# Substitutions in a minibinder against a MarR family regulator

The target is a DNA-binding MarR family transcriptional regulator.

Target sequence: MKATVQIDRKPKPGSSPEEVMYLEMMRTMEALSHRFAQVLKAEDLSSTQYNVLRILRGAPEGLPCGEIGNRMVTRDSDITRLLDRLEKRTLISRCRESKDRRTVWTRITPEGLETLARLDEPVRAAHRERLGHLGIERLHVLTDLLRLARRAPN

Starting binder: QRFMSESEERFYVAYAARVKDPKLRRRLIRLAREAYNAPNRREYRRIMRELRRAMRKAAREFDLYAN

Folding the sequences together gives this model.
């Protein structure tokens, strides 16, 4: 009886709530990213490659390489290598400006759009599977708190 | 002779296929077809201005990533 009632595994009084939250975020992202990566394997895509395609679908006229990098969820991505790999698979195309422009613009291709179309519902379903039990109200609160946490105090 | 390539028309039609708003979807397909068949450069430019505006509107539907 008593052994099952005492499930008090709470943090010690001296625990840093900021440190605890950071650890829980790391554990949460590990669990979520594993499932997401499984879904993307159906199209042989990494999560960063998927991010590039989604950015470019949101900018159908194209973007320069630096702007794609600026919009990436993860910093320090090797954007040049990502684009090379996506282009080799014909999921993006690059258009060279005239010599006076010097800018290479990247656009998603019809093949890239079709790849995303096949992934759209599986990706939504995977996120529902992992997070849907929270319910819409808690998901909104959590989203707002995460946005606030990313804002530097300065 | 054509101002828009077959692959460009295919791109716009593929993009439109994922647009949820049926009026916007139909408009995109119509404009892409009209641009592909434009009789001269002046009409092509006019149609492309409308097509690009409609594309930007449609892109907002997909855009968790481009904010």
């Amino acid at each position: 009886m008593k052994a099952t009632v005492q499930i008090d595994r709470k943090p010690k009084p001296g625990s840093s709530p900021e440190e605890v939250m950071y650890l829980e975020m790391m554990r949460t992202m590990e669990a979520l990213s594993h499932r997401f990566a499984q879904v993307l394997k159906a199209e042989d895509l990494s999560s960063t490659q998927y991010n590039v395609l989604r950015i470019l679908r949101g900018a159908p006229e194209g973007l320069p390489c630096g702007e794609i990098g600026n919009r990436m969820v993860t910093r320090d991505s090797d954007i040049t290598r990502l684009l090379d790999r996506l282009e080799k698979r014909t999921l993006i195309s690059r258009c060279r400006e005239s010599k006076d422009r010097r800018t290479v613009w990247t656009r998603i291709t019809p093949e890239g759009l079709e790849t995303l179309a096949r992934l759209d519902e599986p990706v939504r379903a995977a996120h529902r599977e992992r997070l849907g039990h929270l319910g819409i109200e808690r998901l909104h609160v959590l989203t707002d708190l995460l946005r606030l946490a990313r804002r530097a105090p300065n | 002779q054509r101002f828009m390539s077959e692959s460009e028309e295919r791109f716009y039609v593929a993009y439109a296929a994922r647009v949820k708003d049926p009026k916007l979807r139909r408009r995109l397909i119509r404009l892409a077809r009209e641009a592909y068949n434009a009789p001269n450069r002046r009409e092509y430019r006019r149609i492309m201005r409308e097509l690009r505006r409609a594309m930007r509107k449609a892109a907002r539907e997909f855009d968790l990533y481009a904010n």

All structures and binding outcomes here are computational predictions, not measurements.

## Mutant 1

In silico, binder substitutions p.Arg10His + p.Tyr15Glu sharply reduce affinity relative to the starting design, and the mutant cannot be placed reliably. In the binder's first helix, Arg10 has no lasting target contact, but Tyr15 hydrogen-bonds to the backbone of target Arg57 and lies against Arg57, Pro60 and Leu113. Replacing that ring with a short, charged group is the likelier cause.

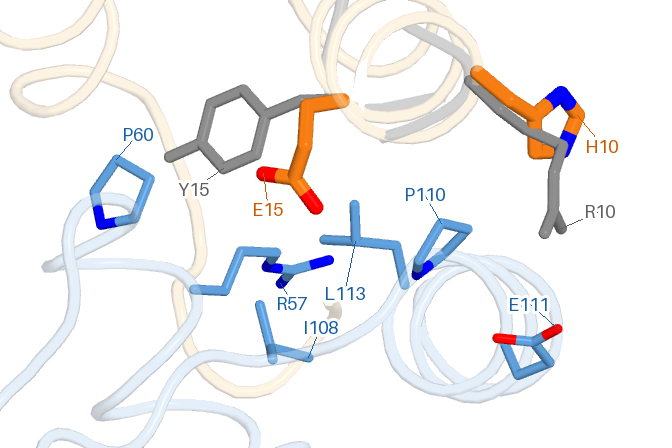
Binder p.Tyr15Glu + p.Arg10His overlaid on the earlier pose near target Arg57, Pro60 and Leu113, with old side chains gray, new ones orange and target residues blue. Each close-up shows one of several predicted models, with close polar atoms joined by dashes; the discussion ignores those that don't recur across predictions.

## Mutant 2

Against the target, p.Phe11Met is predicted to be strongly unfavorable. Binder Phe11, also in helix 1, nestles among target Pro60, Arg107, Ile108, Pro110 and Leu113. Methionine yields no dependable binding mode, suggesting that a flexible hydrophobic chain cannot replace a flat ring here.

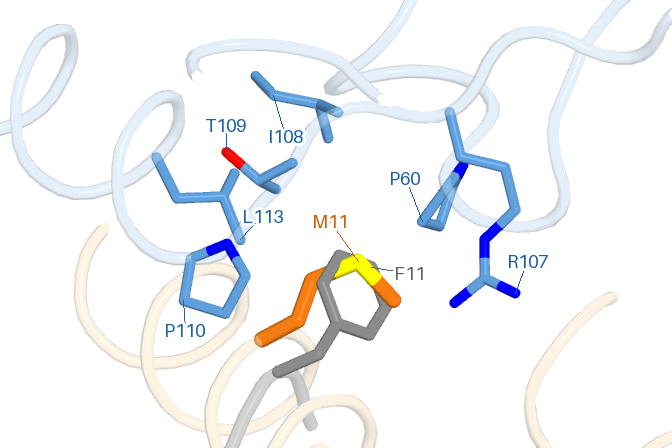
Binder p.Phe11Met near target Pro60, Arg107, Ile108, Pro110 and Leu113.

## Mutant 3

For p.Arg18His + p.Met55Leu, the computed verdict is strongly stabilizing for binding. Binder position 18, in helix 1, trades contact with target Ala117 for Leu113 and Glu114. In helix 3, binder Leu55 keeps methionine's contact with target Pro60 and adds Glu61. Both side chains are shorter and less flexible, and may fit more snugly, though their contributions cannot be separated. This becomes the best design so far.

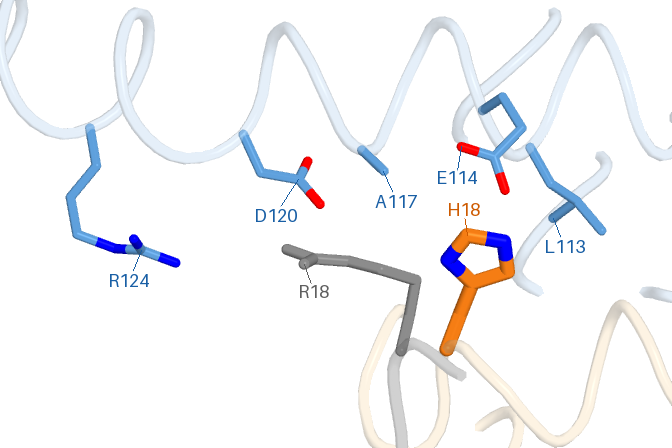
Binder p.Arg18His near target Leu113, Glu114 and Ala117.

## Mutant 4

The modelled affinity of p.Leu64Phe is on par with the best design so far. The larger residue in the binder's C-terminal loop turns a glancing contact with target Arg54 into a fuller one, but binder Glu8 loses its salt bridge to target Arg107. These effects may cancel, and Leu64 stays.

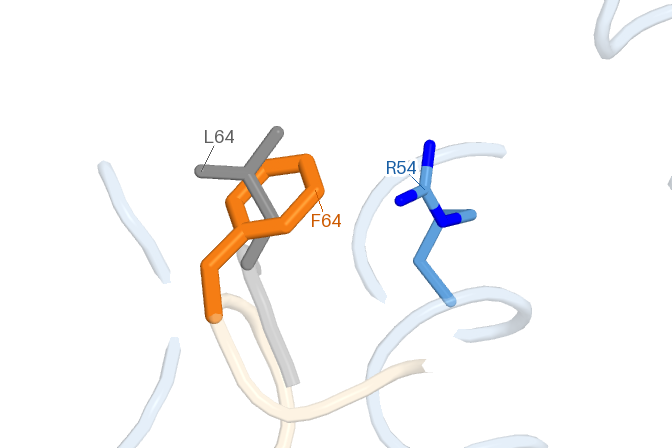
Binder p.Leu64Phe beside target Arg54.

## Mutant 5

The prediction for p.Tyr15Leu is strongly unfavorable, with no trustworthy placement on the target. Leucine is hydrophobic, but lacks the reach and the hydroxyl that let binder Tyr15 bond to the backbone of target Arg57. Hydrophobicity alone seems insufficient here.

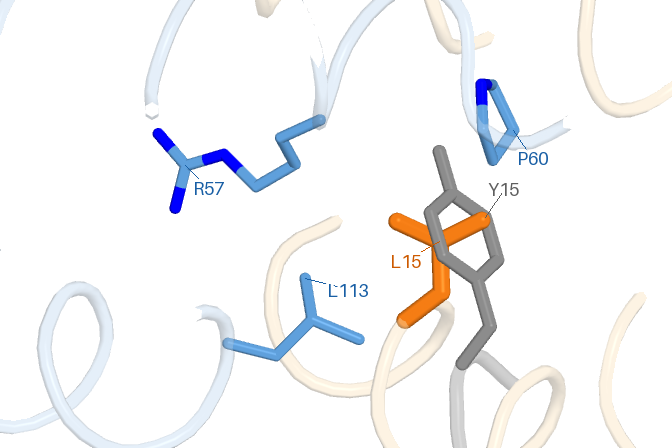
Binder p.Tyr15Leu near target Arg57, Pro60 and Leu113.

## Mutant 6

Together, p.Phe11Leu + p.Leu55Thr are computed to destabilize binding severely, leaving the binder's position uncertain. Both original residues touch target Pro60, and both replacements offer less nonpolar surface. Losing the ring at binder position 11 echoes mutant 2, although Thr55 may share the blame.

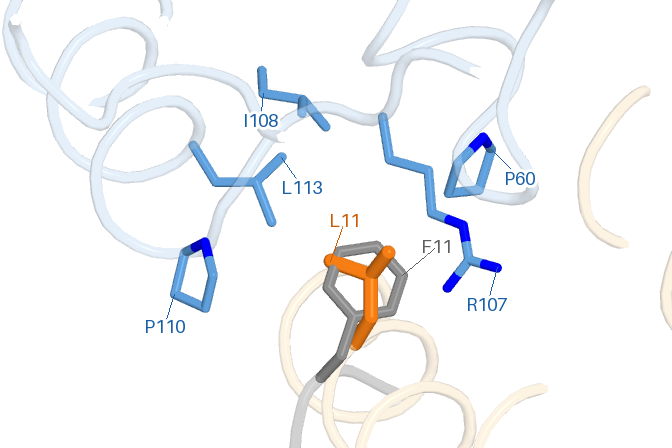
Binder p.Phe11Leu near target Pro60, Arg107, Ile108 and Pro110.

## Mutant 7

With p.Tyr12Asp + p.Asn67Arg, predicted affinity falls far below the best design so far. Binder Tyr12, in helix 1, hydrogen-bonds to target Glu61, whereas Asp12 only grazes target Arg107. At the binder's C-terminus, Arg67 brushes target Arg71, much as asparagine does.

The binder also loses its Glu8 salt bridge and its contacts from His18 to target Glu114 and from Leu55 to target Glu61. Either new charge could be unsettling the interface, since each replaces a residue near a like charge on the target.

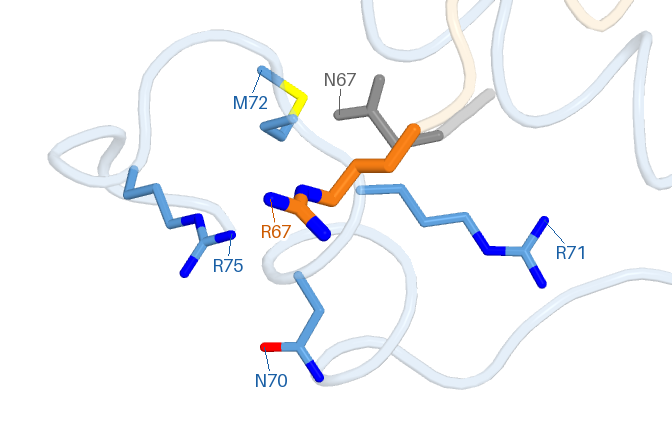
Binder p.Asn67Arg near target Asn70, Arg71, Met72 and Arg75.

## Mutant 8

The pair p.Glu8Asp + p.Phe11Tyr is predicted to be favorable. In helix 1, the shorter Asp8 preserves the salt bridge to target Arg107. Binder Tyr11 keeps its ring against target Pro60, Arg107 and Ile108 and adds a hydrogen bond to the Pro60 backbone. That bond plausibly outweighs losing its contact with target Pro110 and that of binder Leu55 with target Glu61. Both substitutions are carried forward.

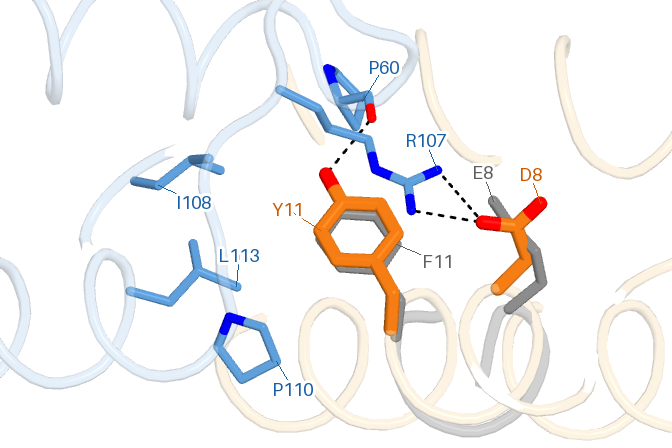
Binder p.Phe11Tyr + p.Glu8Asp near target Pro60, Arg107, Ile108 and Pro110.

## Mutant 9

For p.Tyr11Phe + p.Phe62Met, the modelled effect on binding is destabilizing. Binder position 11 regains target Pro110 and Leu55 regains target Glu61, but the hydrogen bond to the Pro60 backbone disappears. Binder Met62, in helix 3, still touches target Arg57. This supports a role for the Tyr11 hydroxyl, though removing the Phe62 ring could also matter.

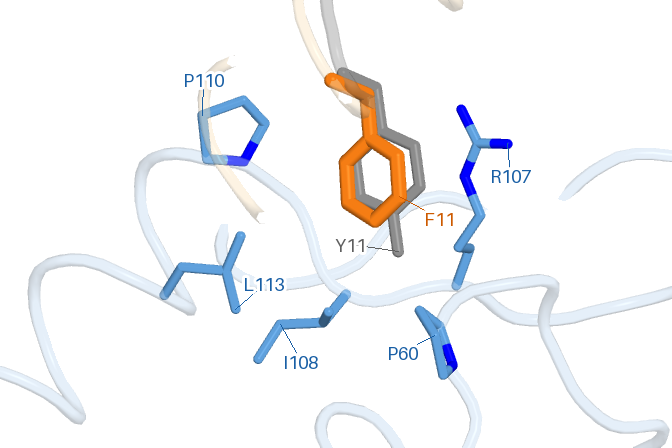
Binder p.Tyr11Phe near target Pro60, Arg107, Ile108 and Pro110.

## Mutant 10

In silico, p.Ala14Met binds far more weakly than the best design so far. Either residue at this helix 1 position touches target Pro110. With methionine, however, binder Tyr11 loses target Ile108, His18 loses its packing against target Glu114, and Ala59 loses target Pro60. The extra bulk probably wedges the surfaces apart.

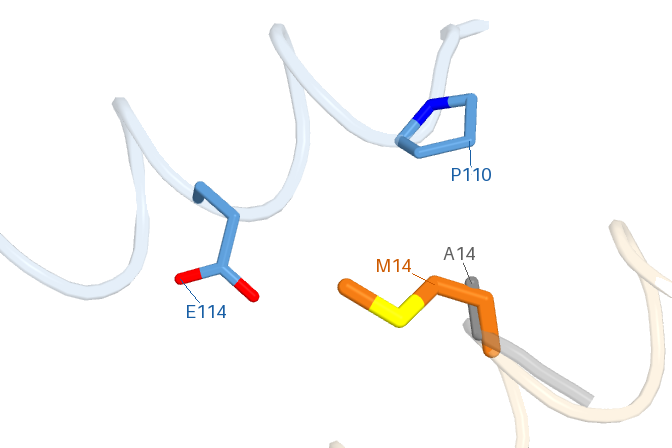
Binder p.Ala14Met near target Pro110 and Glu114.

## Mutant 11

The combination p.Tyr15Trp + p.His18Gln has essentially no predicted effect and is not kept. Binder Trp15 retains the hydrogen bond to the target Arg57 backbone and contact with Pro60 and Leu113, but no longer rests against Arg57. Binder Gln18 gives up target Glu114 and hydrogen-bonds to Arg57 and the Leu113 backbone instead. Another aromatic donor thus looks workable at position 15, at least alongside Gln18.

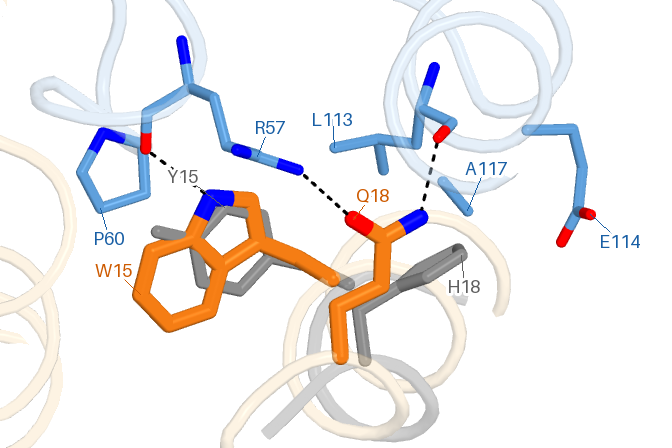
Binder p.Tyr15Trp + p.His18Gln near target Arg57, Pro60, Leu113 and Glu114.

## Mutant 12

The computed verdict on p.Tyr12Phe + p.Asp63Glu is neutral, so neither is adopted. In this background, binder Tyr12 only skims target Arg107, and phenylalanine lightly touches Arg107 and Pro60. Binder loop position 63 has no persistent target contact with either acid. The Tyr12 hydroxyl appears dispensable here.

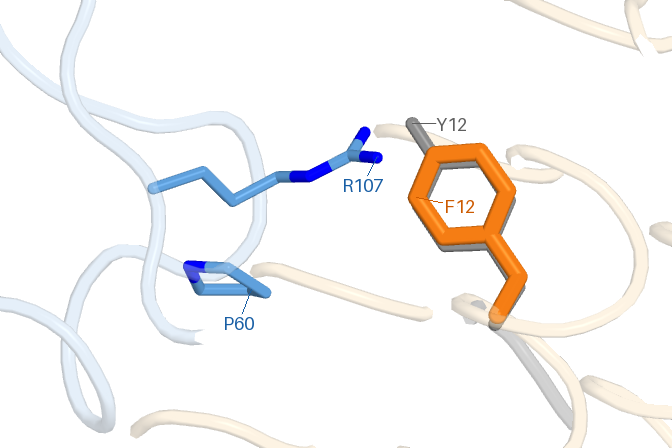
Binder p.Tyr12Phe near target Pro60 and Arg107.

## Mutant 13

Predicted affinity for p.Gln1Met + p.His18Gln roughly matches the best design so far, which stays unchanged. The binder's first residue does not engage the target consistently either way. Binder Gln18 packs less against target Glu114 than histidine does, but keeps the hydrogen bond to it and the contact with Leu113, which may be enough.

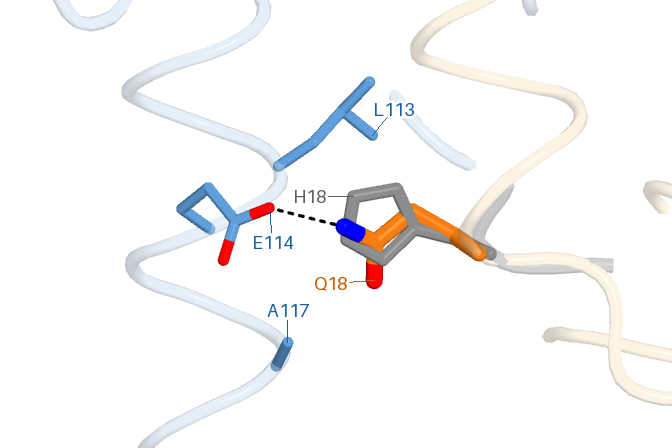
Binder p.His18Gln near target Leu113, Glu114 and Ala117.

## Mutant 14

Modelling rates p.Asn67Asp as favorable, making it the best design so far. The binder's terminal Asn67 rests against target Arg71 and forms hydrogen bonds with the backbone of Asn70, Arg71 and Met72. Asp67 has no stable target contact, and binder Tyr65 also leaves target Arg54. With only losses to show, the contacts do not explain this gain.

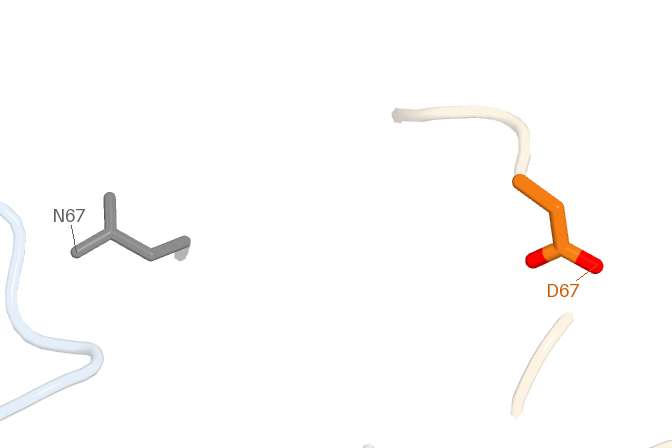
Binder p.Asn67Asp, with the old binder overlaid on the new pose and no target residue close enough to draw.

## Mutant 15

For p.Ala14Phe + p.Tyr15Phe, the prediction is a large destabilization of binding. Binder Phe14 reaches beyond target Pro110 to Leu113 and Glu114, and binder Phe62 gains a backbone hydrogen bond with target Arg54. However, Phe15 loses both its hydrogen bond and its packing with target Arg57.

As in mutant 10, binder Tyr11 and His18 lose their packing against target Ile108 and Glu114, respectively. Crowding at position 14 and the missing hydroxyl at 15 could both contribute.

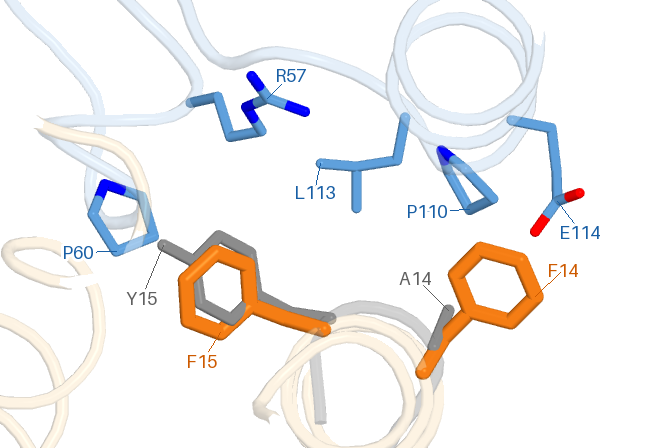
Binder p.Tyr15Phe + p.Ala14Phe near target Arg57, Pro60, Pro110, Leu113 and Glu114.

## Mutant 16

The modelled affinity of p.Asp8Asn is about level with the best design so far. Binder Asn8 replaces the salt bridge to target Arg107 with a hydrogen bond, while binder Arg52 loses its salt bridge to target Glu61. A neutral polar partner seems adequate for Arg107, but offers no advantage, so Asp8 stays.

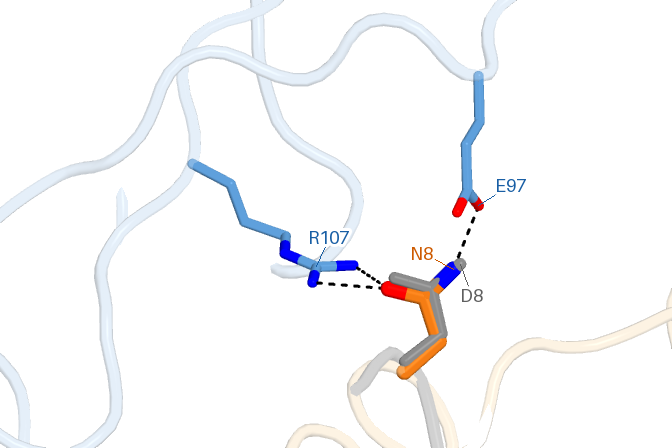
Binder p.Asp8Asn near target Glu97 and Arg107.

## What the predictions favor

The best design overall is mutant 14, carrying p.Glu8Asp + p.Phe11Tyr + p.Arg18His + p.Met55Leu + p.Asn67Asp. It has a confidently modelled interface and is predicted to bind far better than the starting design.

Final binder: QRFMSESDERYYVAYAAHVKDPKLRRRLIRLAREAYNAPNRREYRRIMRELRRALRKAAREFDLYAD

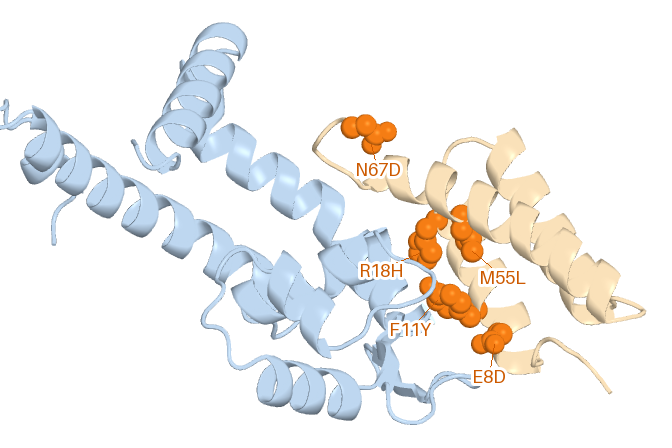
The final complex, with the target pale blue, the binder pale orange and side chains that differ from the start as orange spheres.

The predictions favor aromatic hydrogen-bond donors at binder positions 11 and 15, covering the surface around target Pro60 and reaching the backbone of Pro60 and Arg57, respectively. Tyrosine suits both, and tryptophan is tolerated at 15 alongside Gln18. Between them, position 14 does best as a small alanine against target Pro110.

Around this core, binder position 8 takes an acid or asparagine facing target Arg107, and position 18 takes histidine or glutamine beside target Leu113 and Glu114. Helix 3 completes the modelled interface with Leu55 and Ala59 against target Pro60, Phe62 against target Arg57, and Arg52 paired with target Glu61, though none is tested alone. Aspartate is favored at binder position 67, for unclear reasons.

The predictions argue against nonaromatic residues at binder positions 11 and 15, bulk at 14, and the pairing of Asp12 with Arg67. They also give no reason to chase extra contacts if those come at the expense of the fit around the two tyrosines.